# Tuning a nanobody against a gamma-glutamylcyclotransferase family protein

Our target, a gamma-glutamylcyclotransferase family protein from Hyphomicrobiales, had this sequence: MDENLFVFGTLKRGFPLHARGLSGARFLGAYKTRQRLPMLVAGPRFAPMMFNEPGTGYQVLGELYSVDAKRLAKLDRLESIGKPGNLRECVSVEPIEGGQPLLALAYFKARHLAEPVHTGYLDRYVDRRFIPFETE

The starting nanobody had this one: EVQLVESGGRLVRTGGSLRLSCAASGLTGDDFGLSWFRQAPGKEREVVADIDWSDGDTWHADFVKGRFTISRDNAKNTVYLQMNSLKPEDTAVYYCARERLVDGHFRLHWGQGTQVTVSS

In silico complex, binder last:
Amino acid sequence: MDENLFVFGTLKRGFPLHARGLSGARFLGAYKTRQRLPMLVAGPRFAPMMFNEPGTGYQVLGELYSVDAKRLAKLDRLESIGKPGNLRECVSVEPIEGGQPLLALAYFKARHLAEPVHTGYLDRYVDRRFIPFETE
Amino acid sequence: EVQLVESGGRLVRTGGSLRLSCAASGLTGDDFGLSWFRQAPGKEREVVADIDWSDGDTWHADFVKGRFTISRDNAKNTVYLQMNSLKPEDTAVYYCARERLVDGHFRLHWGQGTQVTVSS
């Protein structure tokens, strides 16, 4: 069964994790969250983080993809699902150009993971400081 | 202890083919996969292809799709990069890398690299 996945950060086209996570997945269009959500850049590796706290921040701009169960499992690994504070939850999204809203999955973080904070709230992730890898 | 030994890099002409090998030992269930990176002089290392160690799923960077193929031989514990239709811009040191994924961040262990030179 395929799921709709809303991505707003490093999984977007042209960002560091897109190829590993979404190569071959079907792009459904440019979408935004229906509610305002806090999203910012935080952590020692400059990661985009969105918090499931509707009512603050902005409608977050992103992309919607159709993903099958095998790909969703890989995406969960990339997004650290199973570790505390890393969550996949539903979010209501709508096409940027207008149209019917729908429920999609999205990756959220708990607030305590946002240390240090590098930005205020953002409507769109464009920061290029994310560190996708380092030598052990 | 993880060990990665690359081989197969050499001088080839434009349009030629080459197969790189990476003999791996010491991988565990914590590994995300193995990948090939390349680094041309004066440029940052860039990922070329990746193979998921758990299920064998592969992906390739857009700039090599249709020309390069990553594969593995589990019996020999070896990963390959088949490189076809080579161009001068493919000239680089090619590295095999072991990948562990920690909080969306890849922790990499590199091999020593193998030089590929494509002459015009």
């Amino acid at each position: 069964m395929d799921e709709n996945l809303f991505v707003f950060g490093t999984l977007k086209r042209g960002f560091p994790l897109h190829a590993r996570g979404l190569s071959g997945a079907r792009f459904l269009g440019a979408y935004k969250t229906r509610q305002r959500l806090p999203m910012l850049v935080a952590g020692p590796r400059f990661a985009p983080m969105m918090f499931n706290e509707p009512g603050t921040g902005y409608q977050v701009l992103g992309e919607l993809y159709s993903v099958d169960a095998k790909r969703l499992a890989k995406l969960d690994r990339l997004e650290s699902i199973g570790k505390p504070g890393n969550l996949r939850e539903c979010v209501s999204v709508e096409p940027i150009e207008g149209g019917q809203p729908l429920l999609a999955l999205a990756y959220f973080k708990a607030r305590h993971l946002a240390e240090p904070v590098h930005t205020g709230y953002l409507d769109r992730y464009v920061d290029r400081r994310f560190i996708p890898f380092e030598t052990e | 202890e993880v060990q990665l030994v690359e081989s197969g890099g050499r001088l080839v002409r434009t349009g030629g083919s080459l197969r790189l090998s990476c003999a791996a030992s010491g991988l565990t269930g914590d590994d995300f996969g193995l990948s090939w990176f390349r680094q041309a002089p004066g440029k940052e290392r860039e990922v070329v292809a990746d193979i998921d160690w758990s299920d064998g799923d592969t992906w390739h960077a857009d700039f090599v799709k249709g020309r390069f193929t990553i594969s593995r031989d589990n019996a020999k514990n070896t990963v390959y990069l088949q490189m076809n239709s080579l161009k001068p811009e493919d000239t680089a040191v090619y590295y095999c890398a072991r990948e562990r994924l920690v909080d969306g961040h890849f922790r990499l262990h590199w091999g020593q690299g193998t030089q590929v030179t494509v002459s015009s």

The site combined helices bearing the target's basic R20, K70, K74 and R77 with a stretch from P132 to E136, where F133 lay among acidic neighbours. The nanobody's CDR2 faced K70, K74 and R77, while CDR3 ran along that stretch, backbone to backbone.

Every structure and outcome here was computationally predicted, and none was tested by experiment. Numbering is sequential along each chain and follows no antibody scheme. Each variant was built from, and compared with, the best so far, which I'll call the working design.

## 1. H105F and R107I

Let's begin in CDR3, with H105F and R107I. H105 had hydrogen-bonded to the target's R45 and touched F133 and E134. R107 had formed a salt bridge with the target's E134 and touched E136, but sat near R45.

The pair was predicted to be advantageous and entered the working design. F105 rested against the target's R45, P132 and E134, and I107 against E136. A larger nonpolar ring or relief of charge repulsion could have helped, but the two weren't separated.

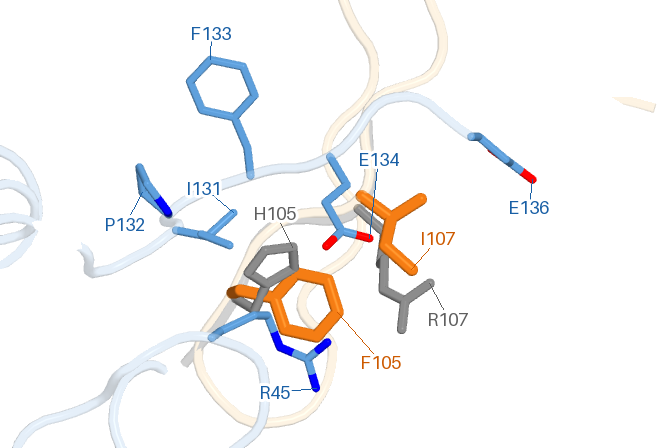
H105F and R107I near the target's R45, E134 and E136, with old side chains gray, new ones orange and target residues blue. Each close-up shows one of several predicted models, with close polar atoms joined by dashes; the text goes by what most predictions agree on, which may be fewer bonds.

## 2. F106L and L108E

Next came F106L and L108E. F106 had nestled against the target's R20, L78 and F133, and L108 against F133. Both had made backbone hydrogen bonds along the P132 to E136 stretch.

Computed binding went down sharply, and the variant was dropped. No reliable pose emerged, so we can only infer that shrinking one hydrophobic side chain and placing an acid near the target's glutamates was costly.

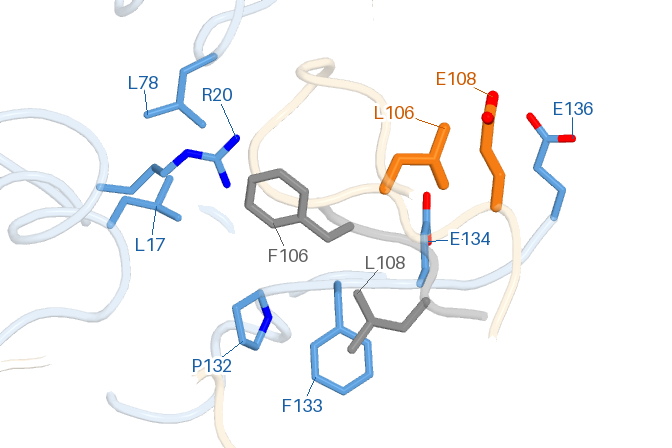
F106L and L108E near the target's R20, L78, F133 and E136.

## 3. F106L and I107V

Here F106L was paired with I107V, replacing the ring that met the target's R20, L78 and F133 and trimming the side chain beside E136.

This was a far poorer predicted binder, with no trustworthy placement. Suspicion fell on F106L, shared with the previous variant, although it hadn't been tried alone.

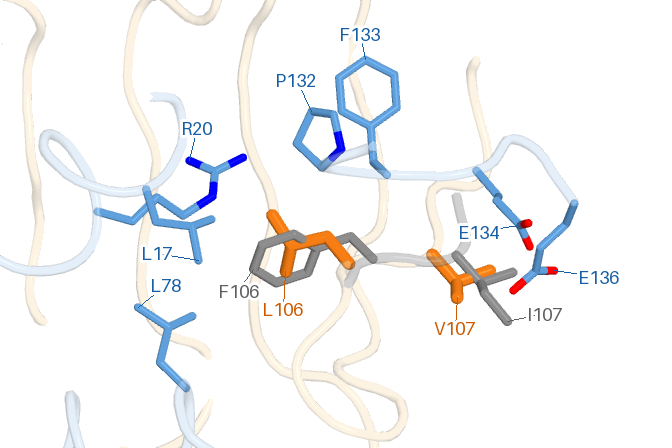
F106L and I107V beside the target's R20, L78, F133 and E136.

## 4. F105H and F106L

F105H and F106L changed neighbouring phenylalanines. The first had touched the target's R45, P132 and E134, and the second R20, L78 and F133.

The variant was predicted to bind much more weakly. H105 held only the target's R45, and L106 kept its backbone bonds but no longer reached L78. The lost packing probably outweighed a new contact between the binder's I107 and the target's E134.

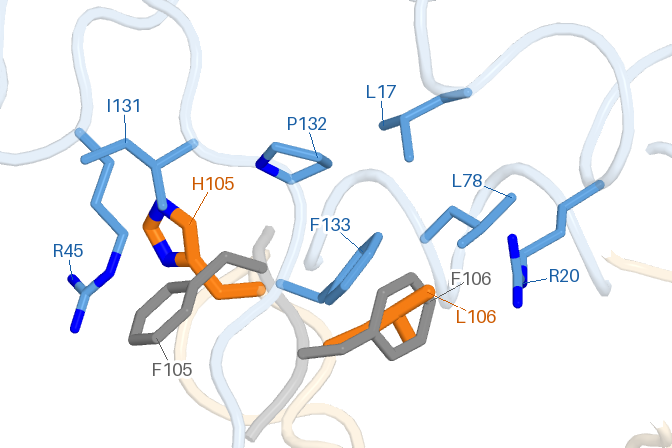
F105H and F106L among the target's R20, R45, L78 and F133.

## 5. I107K and L108K

I107K and L108K put lysines where I107 had touched the target's E136 and L108 had covered F133.

The change was expected to hurt and wasn't kept. Those contacts survived, and the binder's D50 gained a salt bridge to the target's R20. However, K108 also sat near R20, so repulsion was a plausible cause, despite the target's nearby glutamates.

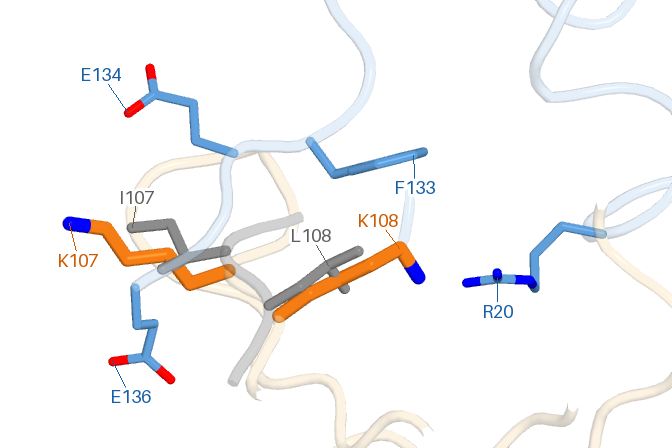
I107K and L108K with the target's R20, F133, E134 and E136.

## 6. F106Q and L108Y

F106Q and L108Y altered side chains that had both leaned on the target's F133, with F106 also reaching R20 and L78.

Together they were predicted to be severely damaging, and the binder couldn't be placed with confidence. Glutamine may have been too polar, or tyrosine too bulky, for the surface around the target's F133.

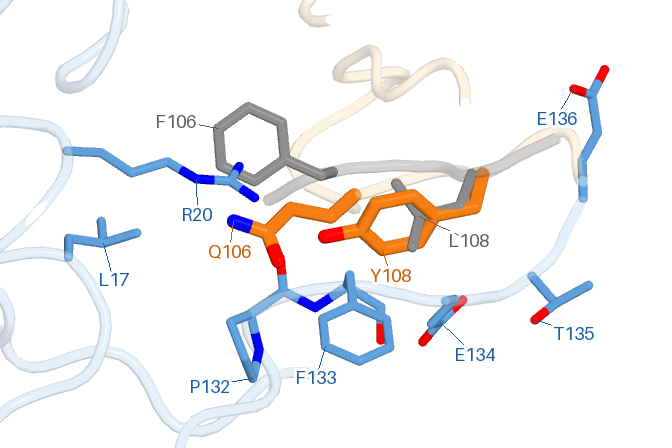
F106Q and L108Y laid onto the earlier pose, near the target's R20, F133 and E136.

## 7. S54D and F106L

S54D replaced a CDR2 serine that had hydrogen-bonded to the target's R77, while F106L removed the ring lying against R20, L78 and F133.

Computed binding went down, so the working design stayed. D54 made a salt bridge with the target's R77, but L106 missed the target's L78, and F105 lost the target's E134. The penalty was milder than with earlier F106L pairs, perhaps because the new bridge partly compensated.

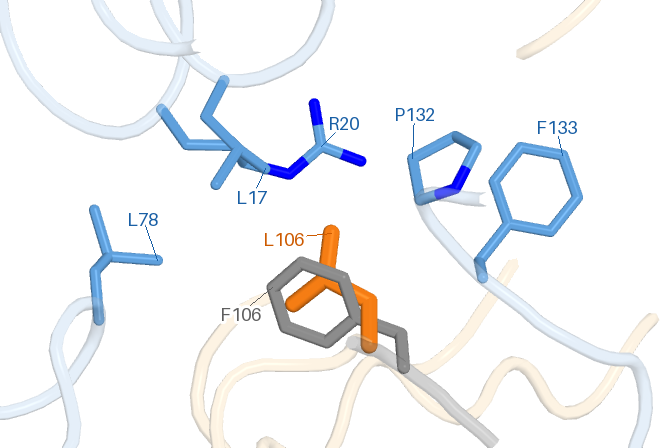
F106L among the target's L17, R20, L78, P132 and F133.

## 8. D52N and D57Q

D52N and D57Q neutralized two CDR2 acids. D52 had formed salt bridges with the target's K74 and R77, while D57 had only grazed K74.

The result was a much poorer predicted binder without a dependable pose. Amides can hydrogen-bond, but this basic helix probably called for negative charge.

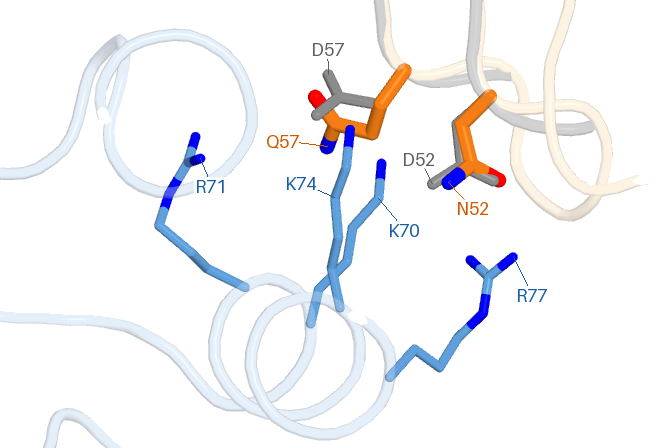
D52N and D57Q laid onto the earlier pose, facing the target's K70, R71, K74 and R77.

## 9. V102G

V102G removed a CDR3 side chain that had made no lasting contact with the target.

This variant was predicted to bind more tightly and became the working design. G102 merely brushed the target's R45, R77, L78 and S80, but the loop slipped by one residue. F105 now met the target's L17, R20 and L78, taking over F106's backbone bonds. F106 moved to the target's R45 and E134, and I107 took L108's place on the target's F133.

Elsewhere, the binder's D31 and D50 gained salt bridges to the target's R77 and R20, respectively, while the binder's F32 and S54 let go of R77. Glycine's flexibility probably allowed the rearrangement.

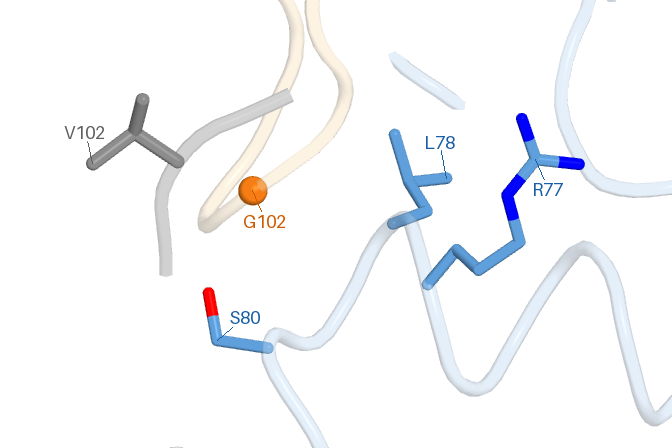
V102G near the target's R77, L78 and S80, with the old binder laid onto the new pose.

## 10. D30S and F105H

D30S changed a CDR1 residue with no stable target contact, and F105H changed the ring now lying against the target's L17, R20 and L78.

The pair was expected to hurt badly, and no convincing complex emerged. The likelier cause was histidine, a smaller, more polar ring between the target's leucines.

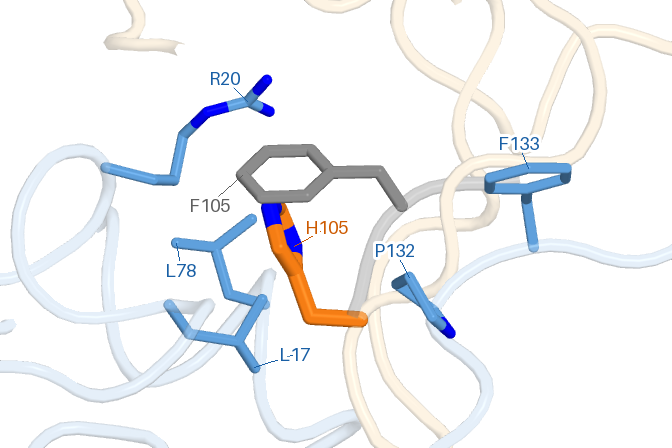
F105H beside the target's L17, R20, L78, P132 and F133.

## 11. F105H

F105H then came alone, at the same contact with the target's L17, R20 and L78.

Computed binding again went down steeply, with the pose unresolved. Histidine was therefore enough to cause the loss without D30S, supporting the idea that this patch preferred a hydrophobic occupant.

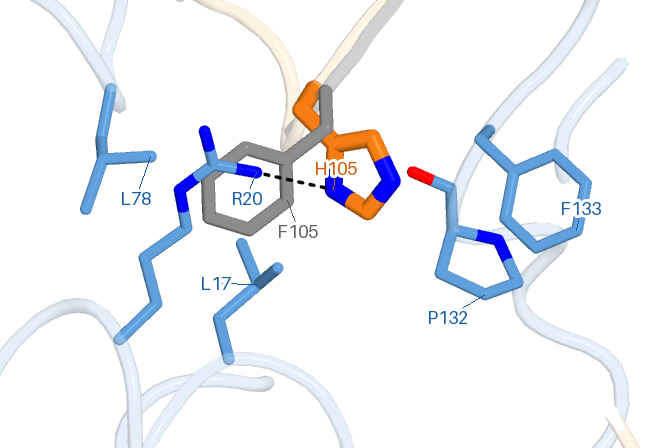
F105H with the target's L17, R20, L78, P132 and F133.

## 12. D30S and I107R

This variant combined D30S with I107R. D30 had no regular partner, whereas I107 had covered the target's F133 and made backbone bonds to E134 and E136.

It was predicted to bind far more weakly and had no reliable pose. A charged arginine probably suited that aromatic surface poorly, though a contribution from D30S couldn't be excluded.

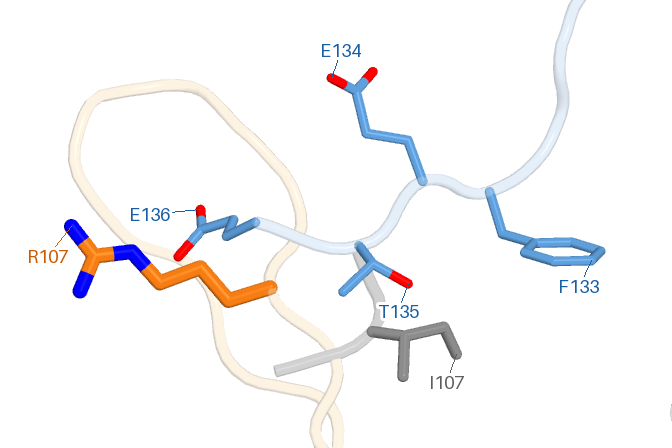
I107R laid onto the earlier pose, alongside the target's F133, E134, T135 and E136.

## 13. D57S

Back in CDR2, D57S removed an acid that by now formed salt bridges with the target's K70 and K74.

This single mutation was predicted to be highly damaging. The pose was too uncertain to read, but short, neutral serine presumably couldn't replace the attraction to those lysines.

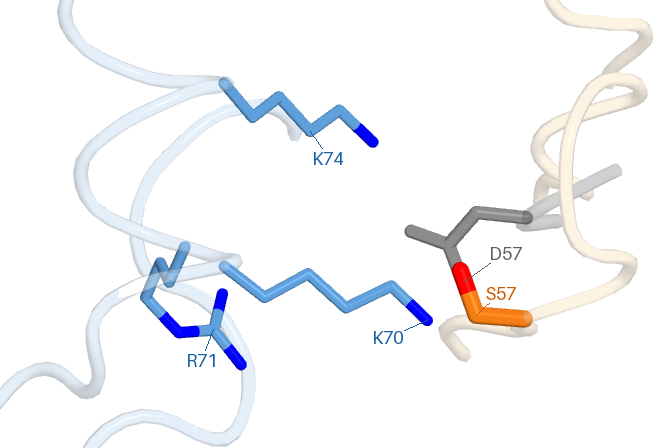
D57S opposite the target's K70, R71 and K74.

## 14. F106L and L108I

F106L came next with L108I. In this working design, F106 had rested on the target's R45 and E134, and L108 had scarcely reached E136.

Computed binding went up, and both mutations were kept. The pose shifted and CDR3 regained its original backbone pairing, with L106 against the target's L17, R20 and F133, and I108 on F133. The binder's D52 traded its bridge to the target's R77 for one to R20.

Why did leucine suit position 106 now? Possibly the loop containing G102 could seat it differently, though I108 may also have contributed.

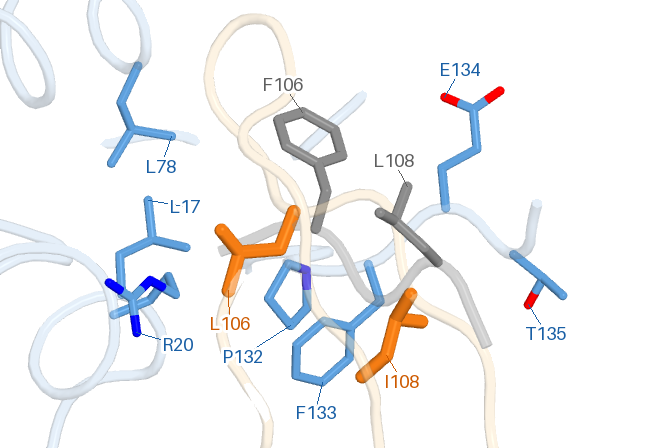
F106L and L108I near the target's L17, R20 and F133, with the old binder laid onto the new pose.

## 15. D103G and F105P

D103G and F105P both lay in CDR3. D103 had hydrogen-bonded to the target's S80 and paired with K83, while F105 had lain against the target's R45 and E134.

This much poorer predicted binder was set aside. G103 offered only a backbone hydrogen bond to the target's K83, while P105 touched the target's R45, F133 and E134. The binder's V47, S54 and L101 also lost contacts. Either the missing salt bridge or proline's rigidity could have been responsible.

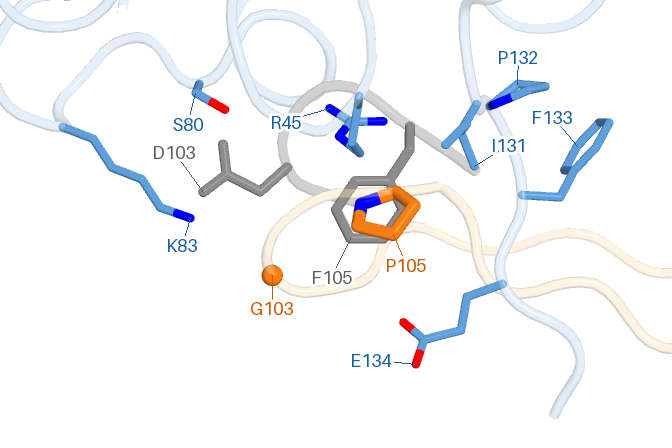
D103G and F105P near the target's R45, S80, K83 and E134.

## 16. G104A and L106S

G104A added a methyl group where the backbone had hydrogen-bonded to the target's L78. L106S replaced the side chain against the target's L17, R20 and F133.

The combination was expected to hurt greatly and gave no credible pose. Serine probably left the hydrophobic patch uncovered, and alanine may have restricted the loop's turn.

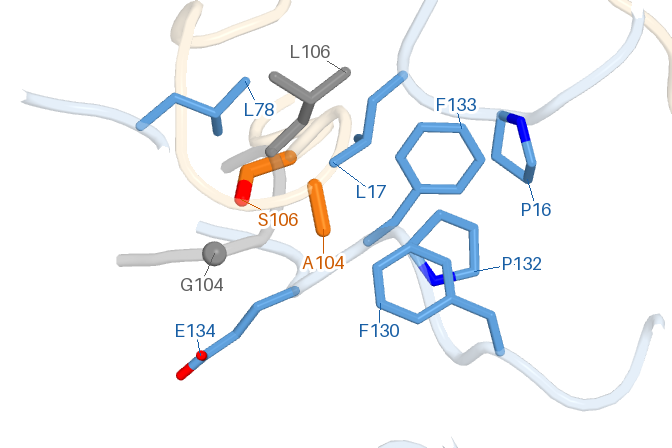
G104A and L106S laid onto the earlier pose, near the target's L17, L78 and F133.

## 17. L106F

L106F put phenylalanine back where leucine had met the target's L17, R20 and F133 and made backbone bonds to P132 and E134.

Computed binding went down markedly, so leucine stayed. The pose shifted, and F106 moved to the target's R45, E134 and E136, giving up those backbone bonds. With G102 and I108 in the binder, leucine apparently fitted this spot better than the larger ring.

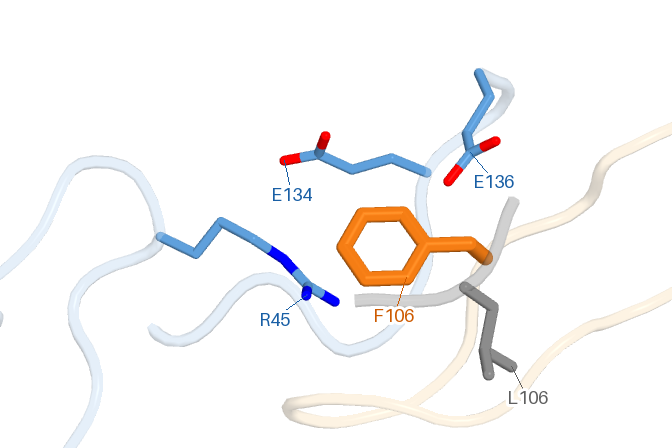
L106F near the target's R45, E134 and E136, with the old binder laid onto the new pose.

## What the predictions favored

Variant 14 was the best overall, a far better predicted binder than the start, with a confidently modelled interface. It carried V102G, H105F, F106L, R107I and L108I.

Its sequence was: EVQLVESGGRLVRTGGSLRLSCAASGLTGDDFGLSWFRQAPGKEREVVADIDWSDGDTWHADFVKGRFTISRDNAKNTVYLQMNSLKPEDTAVYYCARERLGDGFLIIHWGQGTQVTVSS

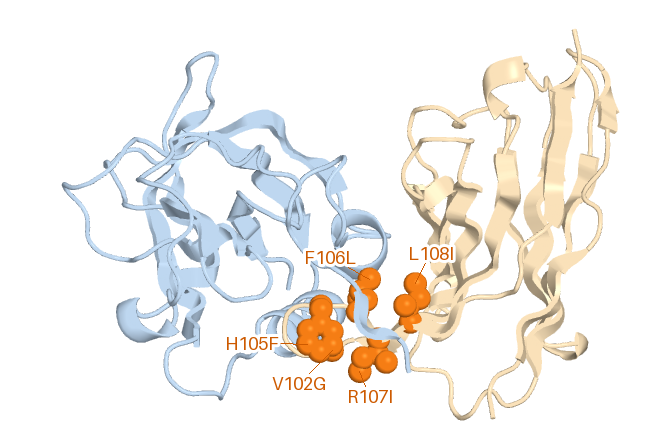
The whole final complex, with the target pale blue, the binder pale orange and side chains that differ from the start as orange spheres.

So what did this target want? The predictions favored a CDR3 whose backbone paired with the target's P132, E134 and E136, with hydrophobic side chains at binder positions 105 to 108. In the best design, L106 covered the target's L17, R20 and F133, and I108 also lay on F133. F105 and I107 rested against the target's R45 and E136, respectively. Glycine was favored over valine at binder position 102, probably for flexibility.

Around that core, the predictions favored acids facing the target's basic residues. The clearest case was the binder's D57, while D52 and D103 were changed only alongside other mutations.

They disfavored neutralizing those acids or putting polar or charged side chains into the hydrophobic run. The preferred size at binder position 106 depended on context: leucine variants fared poorly alongside V102, but leucine beat phenylalanine alongside G102 and I108. Because this loop could slip by a residue, each side chain had to suit the place where it actually landed.